# Substitutions in a minibinder against SlyA

The target was the transcriptional regulator SlyA from Eubacteriales.

Target sequence: MNFTFHYLLMANHLMLQKQLFNNIKDLKLTLGQPKVLDYLRENNGAMQKDIAKGCHIEPASLSTILNGMEKNGFITRNTDKQSRRNINIFMTEKGKKICEQIKQEFIEIESKALLHFSKEEIEQLTEYMMKIYNNLEERS

Starting binder sequence: PTPAERQQLAADKARVAQLLAEVSALFDRLDKGAGTLSREEVLAIKDEQERKFNETKALIEAHQ

Computed backbone of the complex, before any changes:
Amino acid sequence: MNFTFHYLLMANHLMLQKQLFNNIKDLKLTLGQPKVLDYLRENNGAMQKDIAKGCHIEPASLSTILNGMEKNGFITRNTDKQSRRNINIFMTEKGKKICEQIKQEFIEIESKALLHFSKEEIEQLTEYMMKIYNNLEERS
Amino acid sequence: PTPAERQQLAADKARVAQLLAEVSALFDRLDKGAGTLSREEVLAIKDEQERKFNETKALIEAHQ
């Protein structure tokens, strides 16, 4: 009996998530908030629909996550003056500071997970992961 | 392998399949609850997943 792709994918995901969630416990973040902050780090000002797509989060769950983030002062919602439907999500200064702390934790966790990999091995792994991602991505 | 060993392997494969299905269902609970679950509830779900993965790992290693 061998470790399957399915087992390894789920087990590695759990171990990475648990370590991150533990390392940031004092930041008082709920499930999903770190992923949204990480997305906004490179997509500050994104619309809610684009965040849901980019983070692979159900829209109803994202709405609740964003409400909690706004209440905690991590984001603001700015309405385009030309359209009430164009609500853009921006990180506050508090959100940016938290996001930088989360980024450092991701770097540390990834360095541990990729210990003893060469640069070429990491590049190849990334290419394989992108192939899996593209195969699983639905066209709608 | 003996008939008893084949029977044990088949039982352990079935148990592994069941455990991984249960872990998948727990990931679904996390996804659907991502705006509403408390930190304590999230940790309890992740602890349950870890126990199921630990059992799965032991079963796999017993047949290597």

All structures and binding outcomes here were computed predictions, and none was measured in an experiment.

## The binder's loop and the contacts around target Leu14

The first candidate put aspartate in place of Ala34, a binder loop residue resting against target Leu31. Predicted binding was far weaker, and no reliable pose emerged. A charge may have been hard to accommodate beside that leucine in this design.

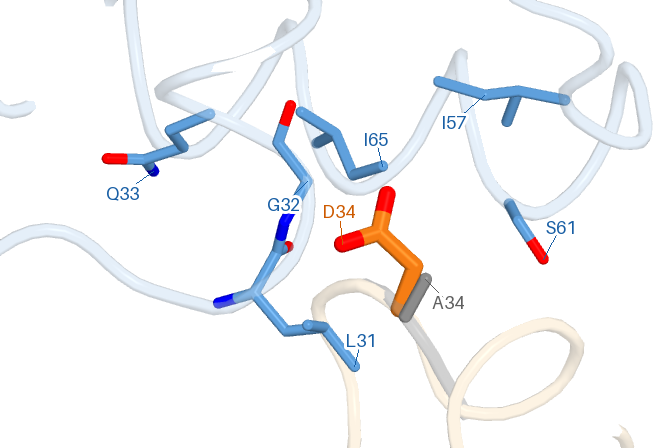
Aspartate (orange) in place of Ala34 (gray), overlaid on the earlier pose, with target residues including Leu31, Gly32 and Ile65 in blue. Each close-up shows one of several predicted models, with close polar atoms joined by dashes; the description keeps to bonds found in a majority of the models.

Next came phenylalanine in place of Leu30, which touched target Leu31 from the binder's first helix, and arginine in place of Lys46, which lay against target Leu14 and Lys18 from the second helix and hydrogen-bonded to Gln17. Computed binding went down. Phe30 kept its contact and binder Ala34 reached target Ile65, while Arg46 kept its neighbors but not the hydrogen bond. That loss may have mattered, though neither substitution was tried alone.

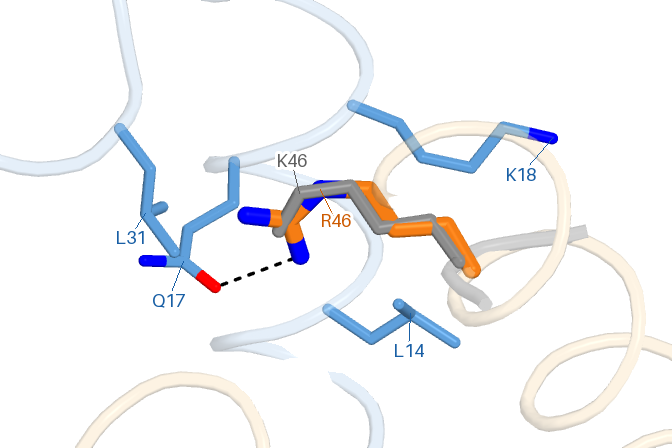
Arginine in place of Lys46, with target Leu14, Gln17, Lys18 and Leu31.

Threonine in place of Gln49 changed a second-helix residue that leaned on target Leu14. This was predicted to destabilize the complex severely, leaving its geometry uncertain. Short, branched threonine may have both fallen short of the leucine and suited the helix poorly.

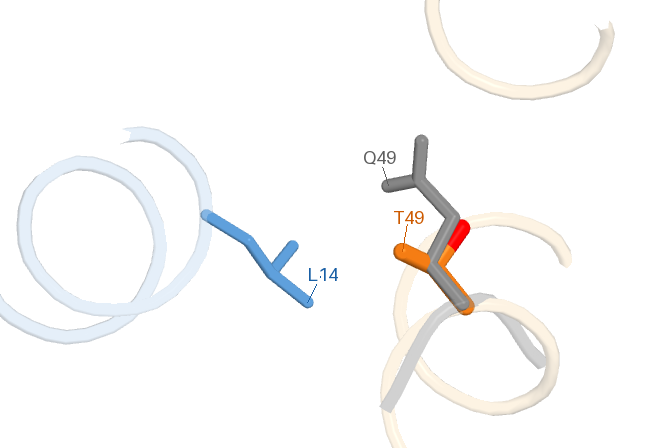
Threonine in place of Gln49, overlaid on the earlier pose beside target Leu14.

## The target's N-terminus and first helix

Leucine in place of Ile60 altered the binder's contact with target Met1, Asn2 and Phe3. The candidate was far inferior to the best design so far by the score. Leu60 traded Asn2 for Tyr7, binder Lys46 lost target Lys18, and binder Val16 and Ala34 gained target Met1 and Ile65, respectively. The different branching may have shifted the binder's seating.

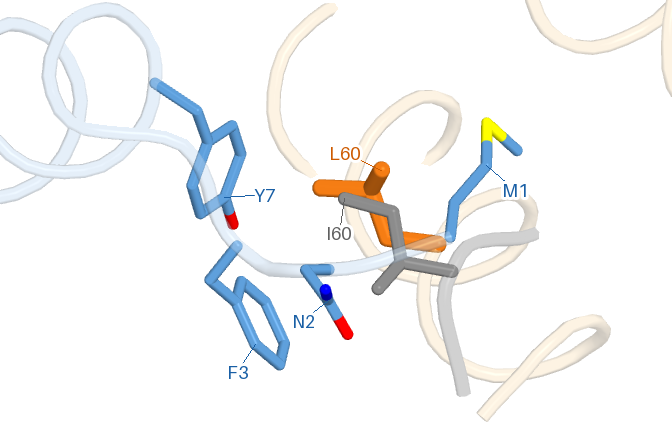
Leucine in place of Ile60, with target Met1, Asn2, Phe3 and Tyr7.

Two first-helix substitutions came together: alanine in place of Ser24, which grazed target His6 and Met10, and leucine in place of Phe27, which sat against target Met10 and His13. Predicted binding was weaker. Ala24 only brushed Met10, and Leu27 only brushed His13 and Leu14. Binder Lys46 also moved from target Leu14 and Lys18 toward Phe21. The smaller side chains probably left this surface underfilled.

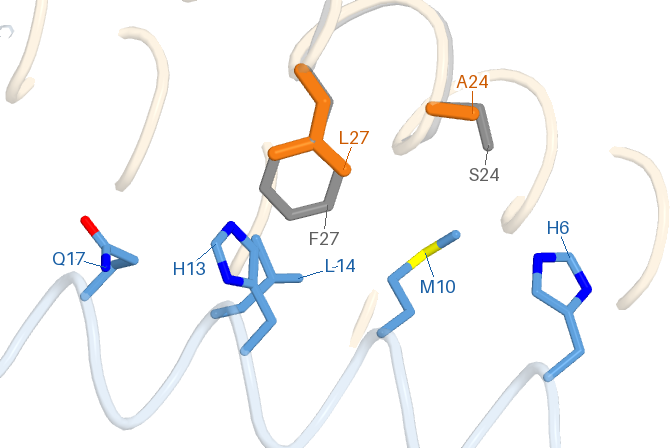
Leucine in place of Phe27 and alanine in place of Ser24, with target His6, Met10, His13, Leu14 and Gln17.

## The binder's second helix and its neighbors

Valine in place of Leu43 shortened a binder side chain lying on target Phe21. Computed binding was essentially unchanged, and the best design so far stayed the same. Val43 still met the ring, suggesting that a smaller hydrophobic group sufficed.

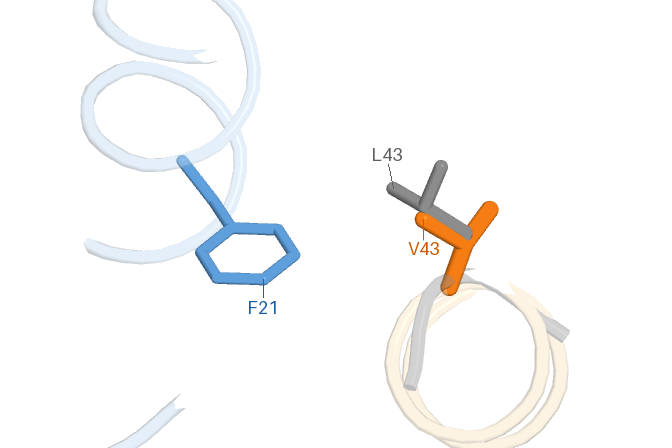
Valine in place of Leu43, beside target Phe21.

The following candidate had methionine in place of Phe53, whose ring nestled among target Tyr7, Met10, Ala11 and Leu14. Computed binding fell steeply, and the binder could not be placed reliably. Methionine is hydrophobic too, but its flexible, unbranched chain may have filled this patch poorly.

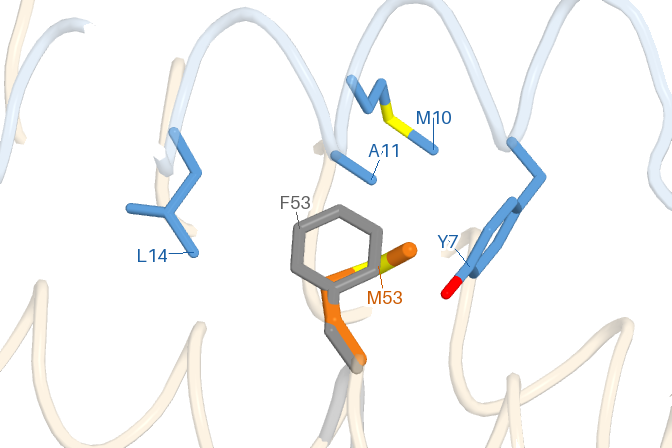
Methionine in place of Phe53, overlaid on the earlier pose with target Tyr7, Met10, Ala11 and Leu14.

On the binder's first helix, leucine in place of Val16 enlarged a residue that only skimmed target Met1. Predicted binding was much weaker, with no trustworthy arrangement of the chains. So slight an original contact did not explain the drop.

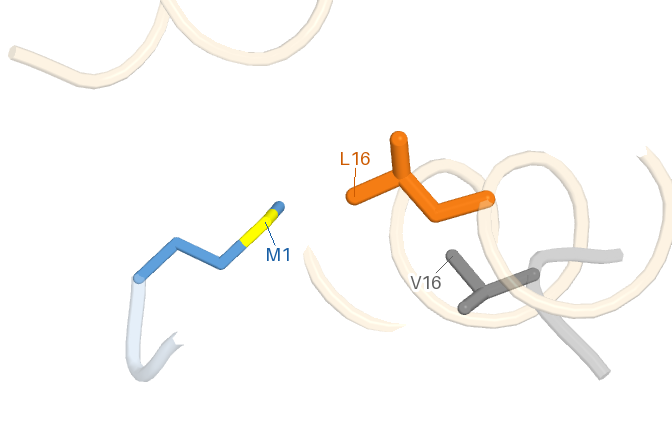
Leucine in place of Val16, beside target Met1.

Glycine in place of Ala34, next to target Leu31, was combined with tyrosine in place of Phe53, which contacted target Tyr7, Met10, Ala11 and Leu14. The pair was predicted to destabilize the complex greatly, and the pose was unresolved. Glycine could have loosened the loop while tyrosine brought a hydroxyl into a largely nonpolar patch.

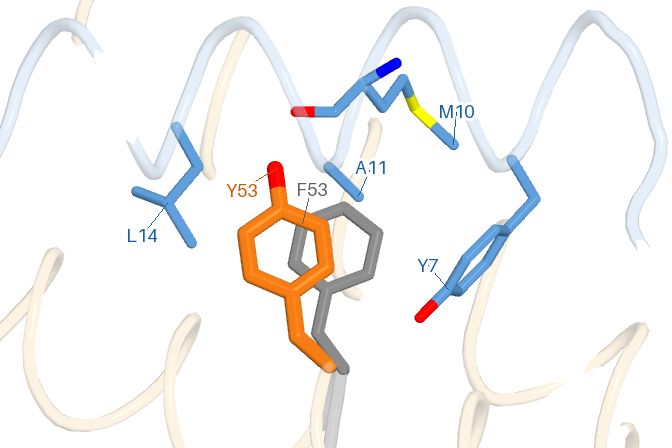
Tyrosine in place of Phe53, overlaid on the earlier pose with target Tyr7, Met10, Ala11 and Leu14.

Another candidate carried methionine in place of Phe27, which covered target Met10 and His13, and tyrosine in place of Glu50, which formed a salt bridge with target Lys18. It was far inferior by the score. Met27 made only glancing contact, and Tyr50 touched Lys18 without pairing its charge. Binder Asp47 also lost its salt bridge to that lysine, and binder Lys46 left target Leu14 and Lys18. Thinner packing and lost charge pairing could both have contributed.

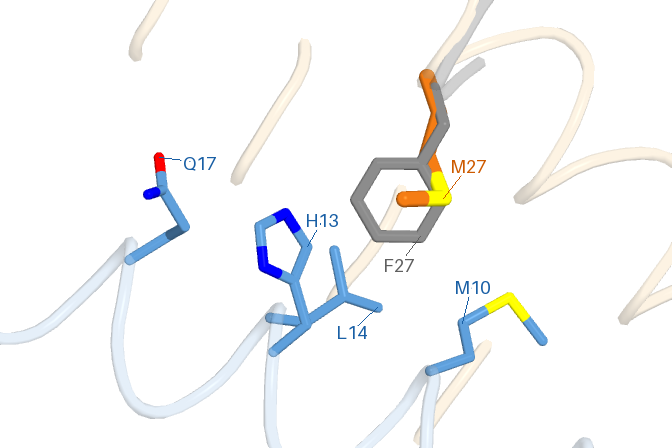
Methionine in place of Phe27, with target Met10, His13, Leu14 and Gln17.

Histidine in place of Val42 changed a binder residue touching target Phe21 and Leu31. Computed binding declined. His42 kept both neighbors and binder Val16 gained target Met1, so lost contacts were not the explanation. A polar ring probably suited these hydrophobic partners less well.

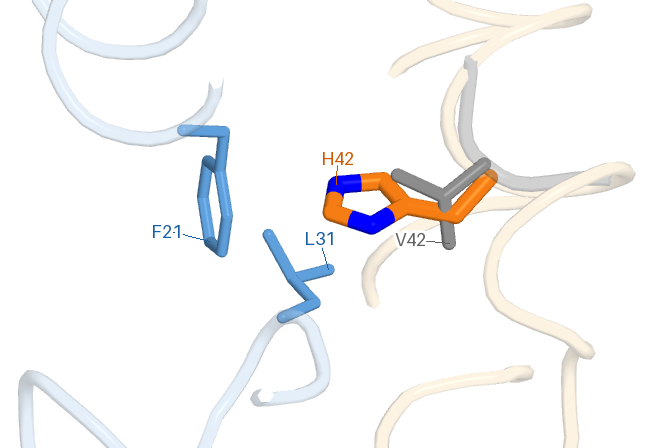
Histidine in place of Val42, with target Phe21 and Leu31.

Tyrosine in place of Phe53 was then tried alone, at the target patch of Tyr7, Met10, Ala11 and Leu14. Predicted binding was weaker than for the best design so far. Tyr53 kept Tyr7 and Ala11 but exchanged Met10 and Leu14 for Met15, as though the hydroxyl had displaced the ring. The milder decline suggested that Gly34 had added to the earlier pair's loss.

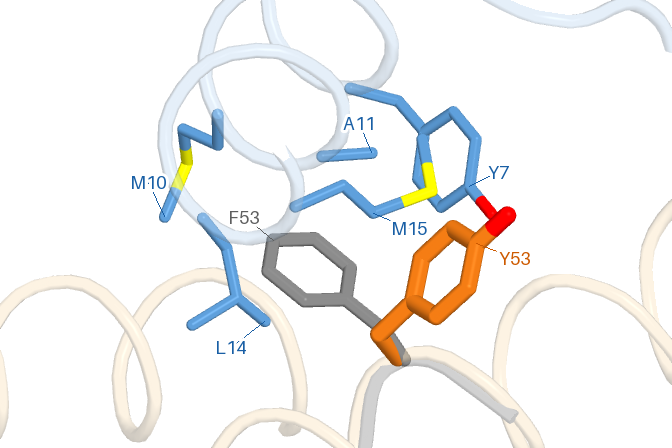
Tyrosine in place of Phe53, with target Tyr7, Met10, Ala11, Leu14 and Met15.

Isoleucine in place of Val42, which met target Phe21 and Leu31, came with glutamate in place of Gln49, which met target Leu14. Computed binding dropped sharply, without a dependable pose. Extra bulk at 42 or a charge against Leu14 might have been responsible, and the two could not be separated.

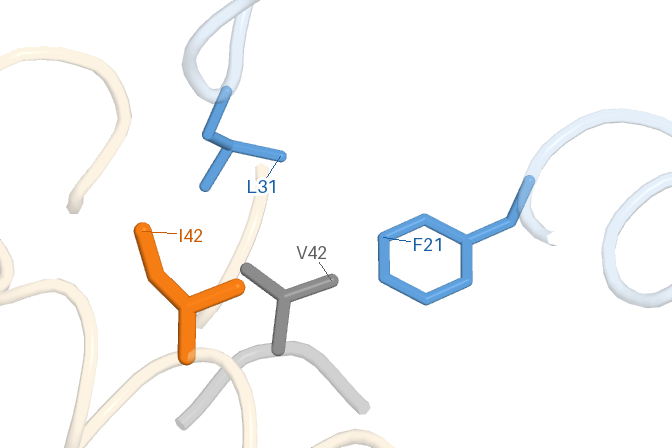
Isoleucine in place of Val42, with target Phe21 and Leu31.

## Around target Lys18 and Phe3

The next candidate had methionine in place of Lys46, which touched target Leu14 and Lys18 and hydrogen-bonded to Gln17. It also had threonine in place of Ile60, which touched target Met1, Asn2 and Phe3. Together they were predicted to stabilize the complex, and this became the best design so far.

Met46 lay against Leu14, Gln17 and Lys18 without the hydrogen bond, and Thr60 kept the isoleucine's partners. Binder Val16 gained target Met1 and binder Phe27 gained target Leu14, while binder Ala34 eased off target Leu31. Methionine may have helped by removing a positive charge beside Lys18, and threonine retained the branching near the backbone that leucine lacked. Neither could be credited alone, and both were carried forward.

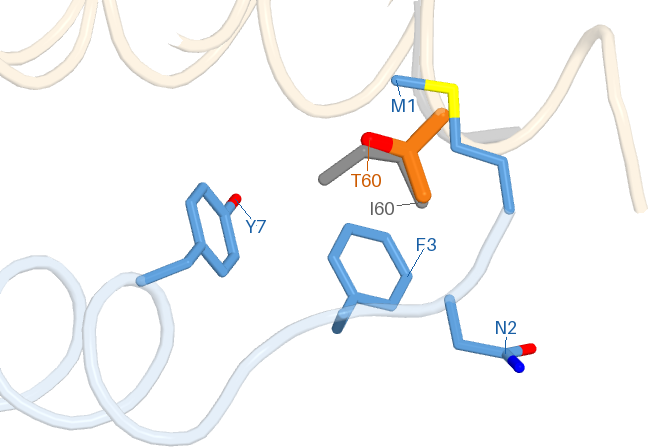
Threonine in place of Ile60, with target Met1, Asn2, Phe3 and Tyr7.

That design received phenylalanine in place of Glu50, a salt-bridge partner of target Lys18, and methionine in place of Lys57, which rested on target Phe3. Predicted binding was far weaker, and the binder's position was uncertain. Removing the acid beside Lys18 was a plausible cause, though Met57 may have shared in it.

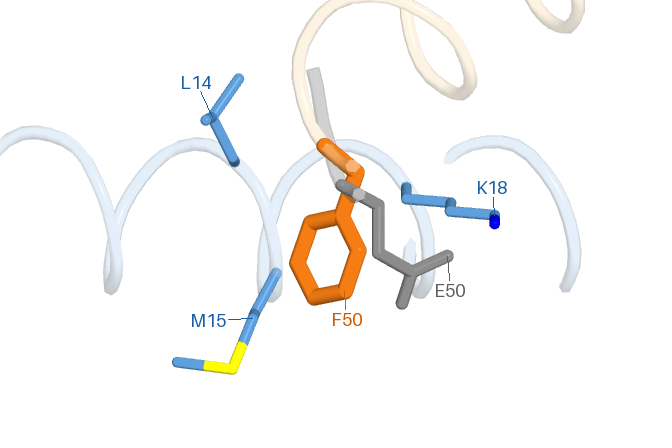
Phenylalanine in place of Glu50, with target Leu14, Met15 and Lys18.

## Binder positions 34 and 53

Aspartate in place of Ala34 was tried on the design with Met46 and Thr60, where the alanine lightly touched target Thr30, Leu31, Gly32 and Ile65. Computed binding again fell a long way, and no credible pose resulted. The loop, as seated here, may have offered the charge no suitable partners.

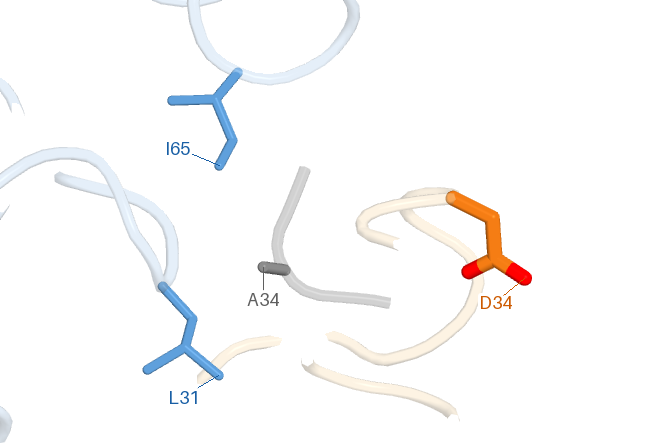
Aspartate in place of Ala34, overlaid on the earlier pose with target Leu31 and Ile65.

Leucine in place of Phe53 changed the binder's contact with target Tyr7, Met10, Ala11 and Leu14. The candidate was superior by the score and became the best design so far, keeping Met46 and Thr60. Leu53 gave up Met10 but held the other partners. Its compact, branched, nonpolar shape may have fitted more closely than a ring or a flexible chain, although methionine and tyrosine had been tried only on the starting design.

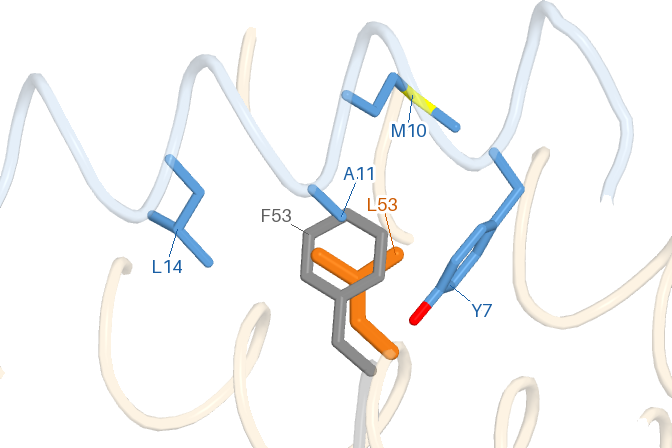
Leucine in place of Phe53, with target Tyr7, Met10, Ala11 and Leu14.

In this design, the backbone of binder Ala34 hydrogen-bonded to target Thr30 and the backbones of Leu31 and Gly32. Binder Arg39 lay against target Phe21 and Lys25 and hydrogen-bonded to Asn22 and the Phe21 backbone. A candidate put aspartate in place of Ala34 and aspartate in place of Arg39. Predicted binding was about level, and neither substitution was kept.

Asp34 hydrogen-bonded to the same target loop residues and touched Ile65. Asp39 retained only its contact with Phe21, and binder Leu30 lost target Leu31. The loop's hydrogen bonds may have accommodated the charge this time, but whether Asp39 or the changed background allowed this was unclear.

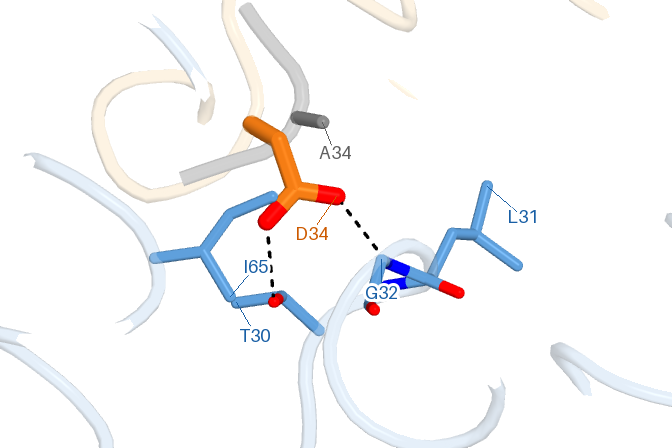
Aspartate in place of Ala34, with target Thr30, Leu31, Gly32 and Ile65.

Phenylalanine in place of Ala34, whose backbone bonded to target Thr30, Leu31 and Gly32, was paired with valine in place of Glu50, the partner of target Lys18. This was predicted to destabilize the complex greatly. Phe34 touched target Leu31, Ile57 and Ile65, and Val50 touched target Leu14, but the loop hydrogen bonds and the salt bridge from position 50 were gone. Binder Arg39 also lost its bond to target Asn22. The new hydrophobic contacts apparently did not repay the polar ones lost.

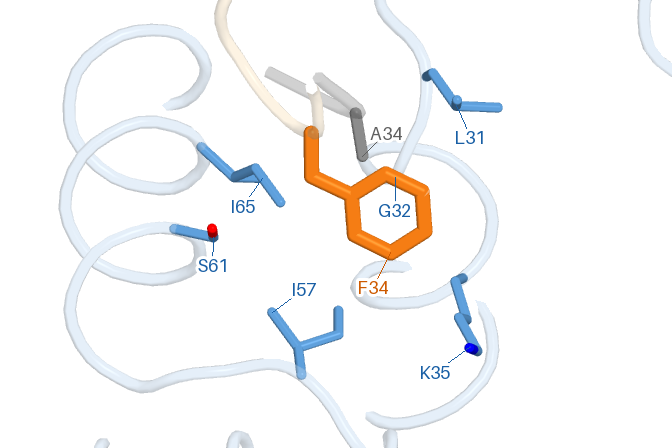
Phenylalanine in place of Ala34, with target residues including Leu31, Gly32, Ile57 and Ile65.

## The interface as a whole

The best design overall carried Met46, Leu53 and Thr60. Its predicted binding was far stronger than the starting design's, and its interface was modelled with confidence.

Final binder sequence: PTPAERQQLAADKARVAQLLAEVSALFDRLDKGAGTLSREEVLAIMDEQERKLNETKALTEAHQ

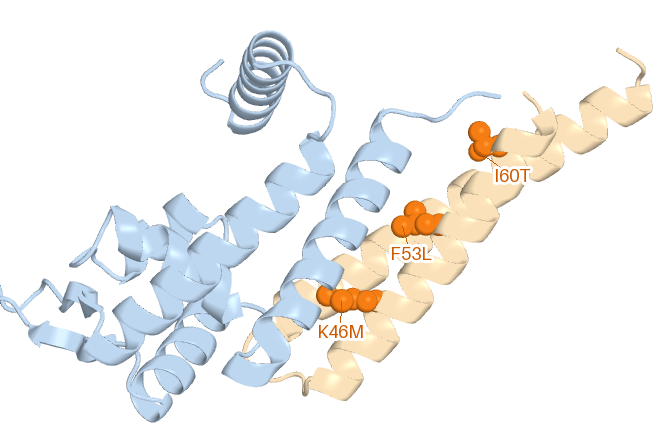
The final complex, with the target pale blue, the binder pale orange and side chains that differ from the start as orange spheres.

The predictions favored a closely fitted hydrophobic surface along the target's first helix. On the binder, this meant leucine at 53 against target Tyr7, Ala11 and Leu14, and phenylalanine at 27 over target Met10, His13 and Leu14. Around target Phe21, they favored valine at binder position 42 and accepted leucine or valine at 43.

Beside target Lys18, the favored design kept the binder's Asp47 and Glu50 as salt-bridge partners and had neutral methionine at 46. That methionine came together with threonine at 60, which faced the target's N-terminus. Alanine at binder position 34 was the safest choice, with its backbone bonded to the target loop from Thr30 to Gly32, while aspartate was tolerated there in only one setting.

The predictions argued against binder substitutions to methionine or tyrosine at 53, leucine at 16 or 60, histidine at 42 and threonine at 49. They also disfavored every candidate that replaced Phe27 or Glu50, although those always carried a second substitution.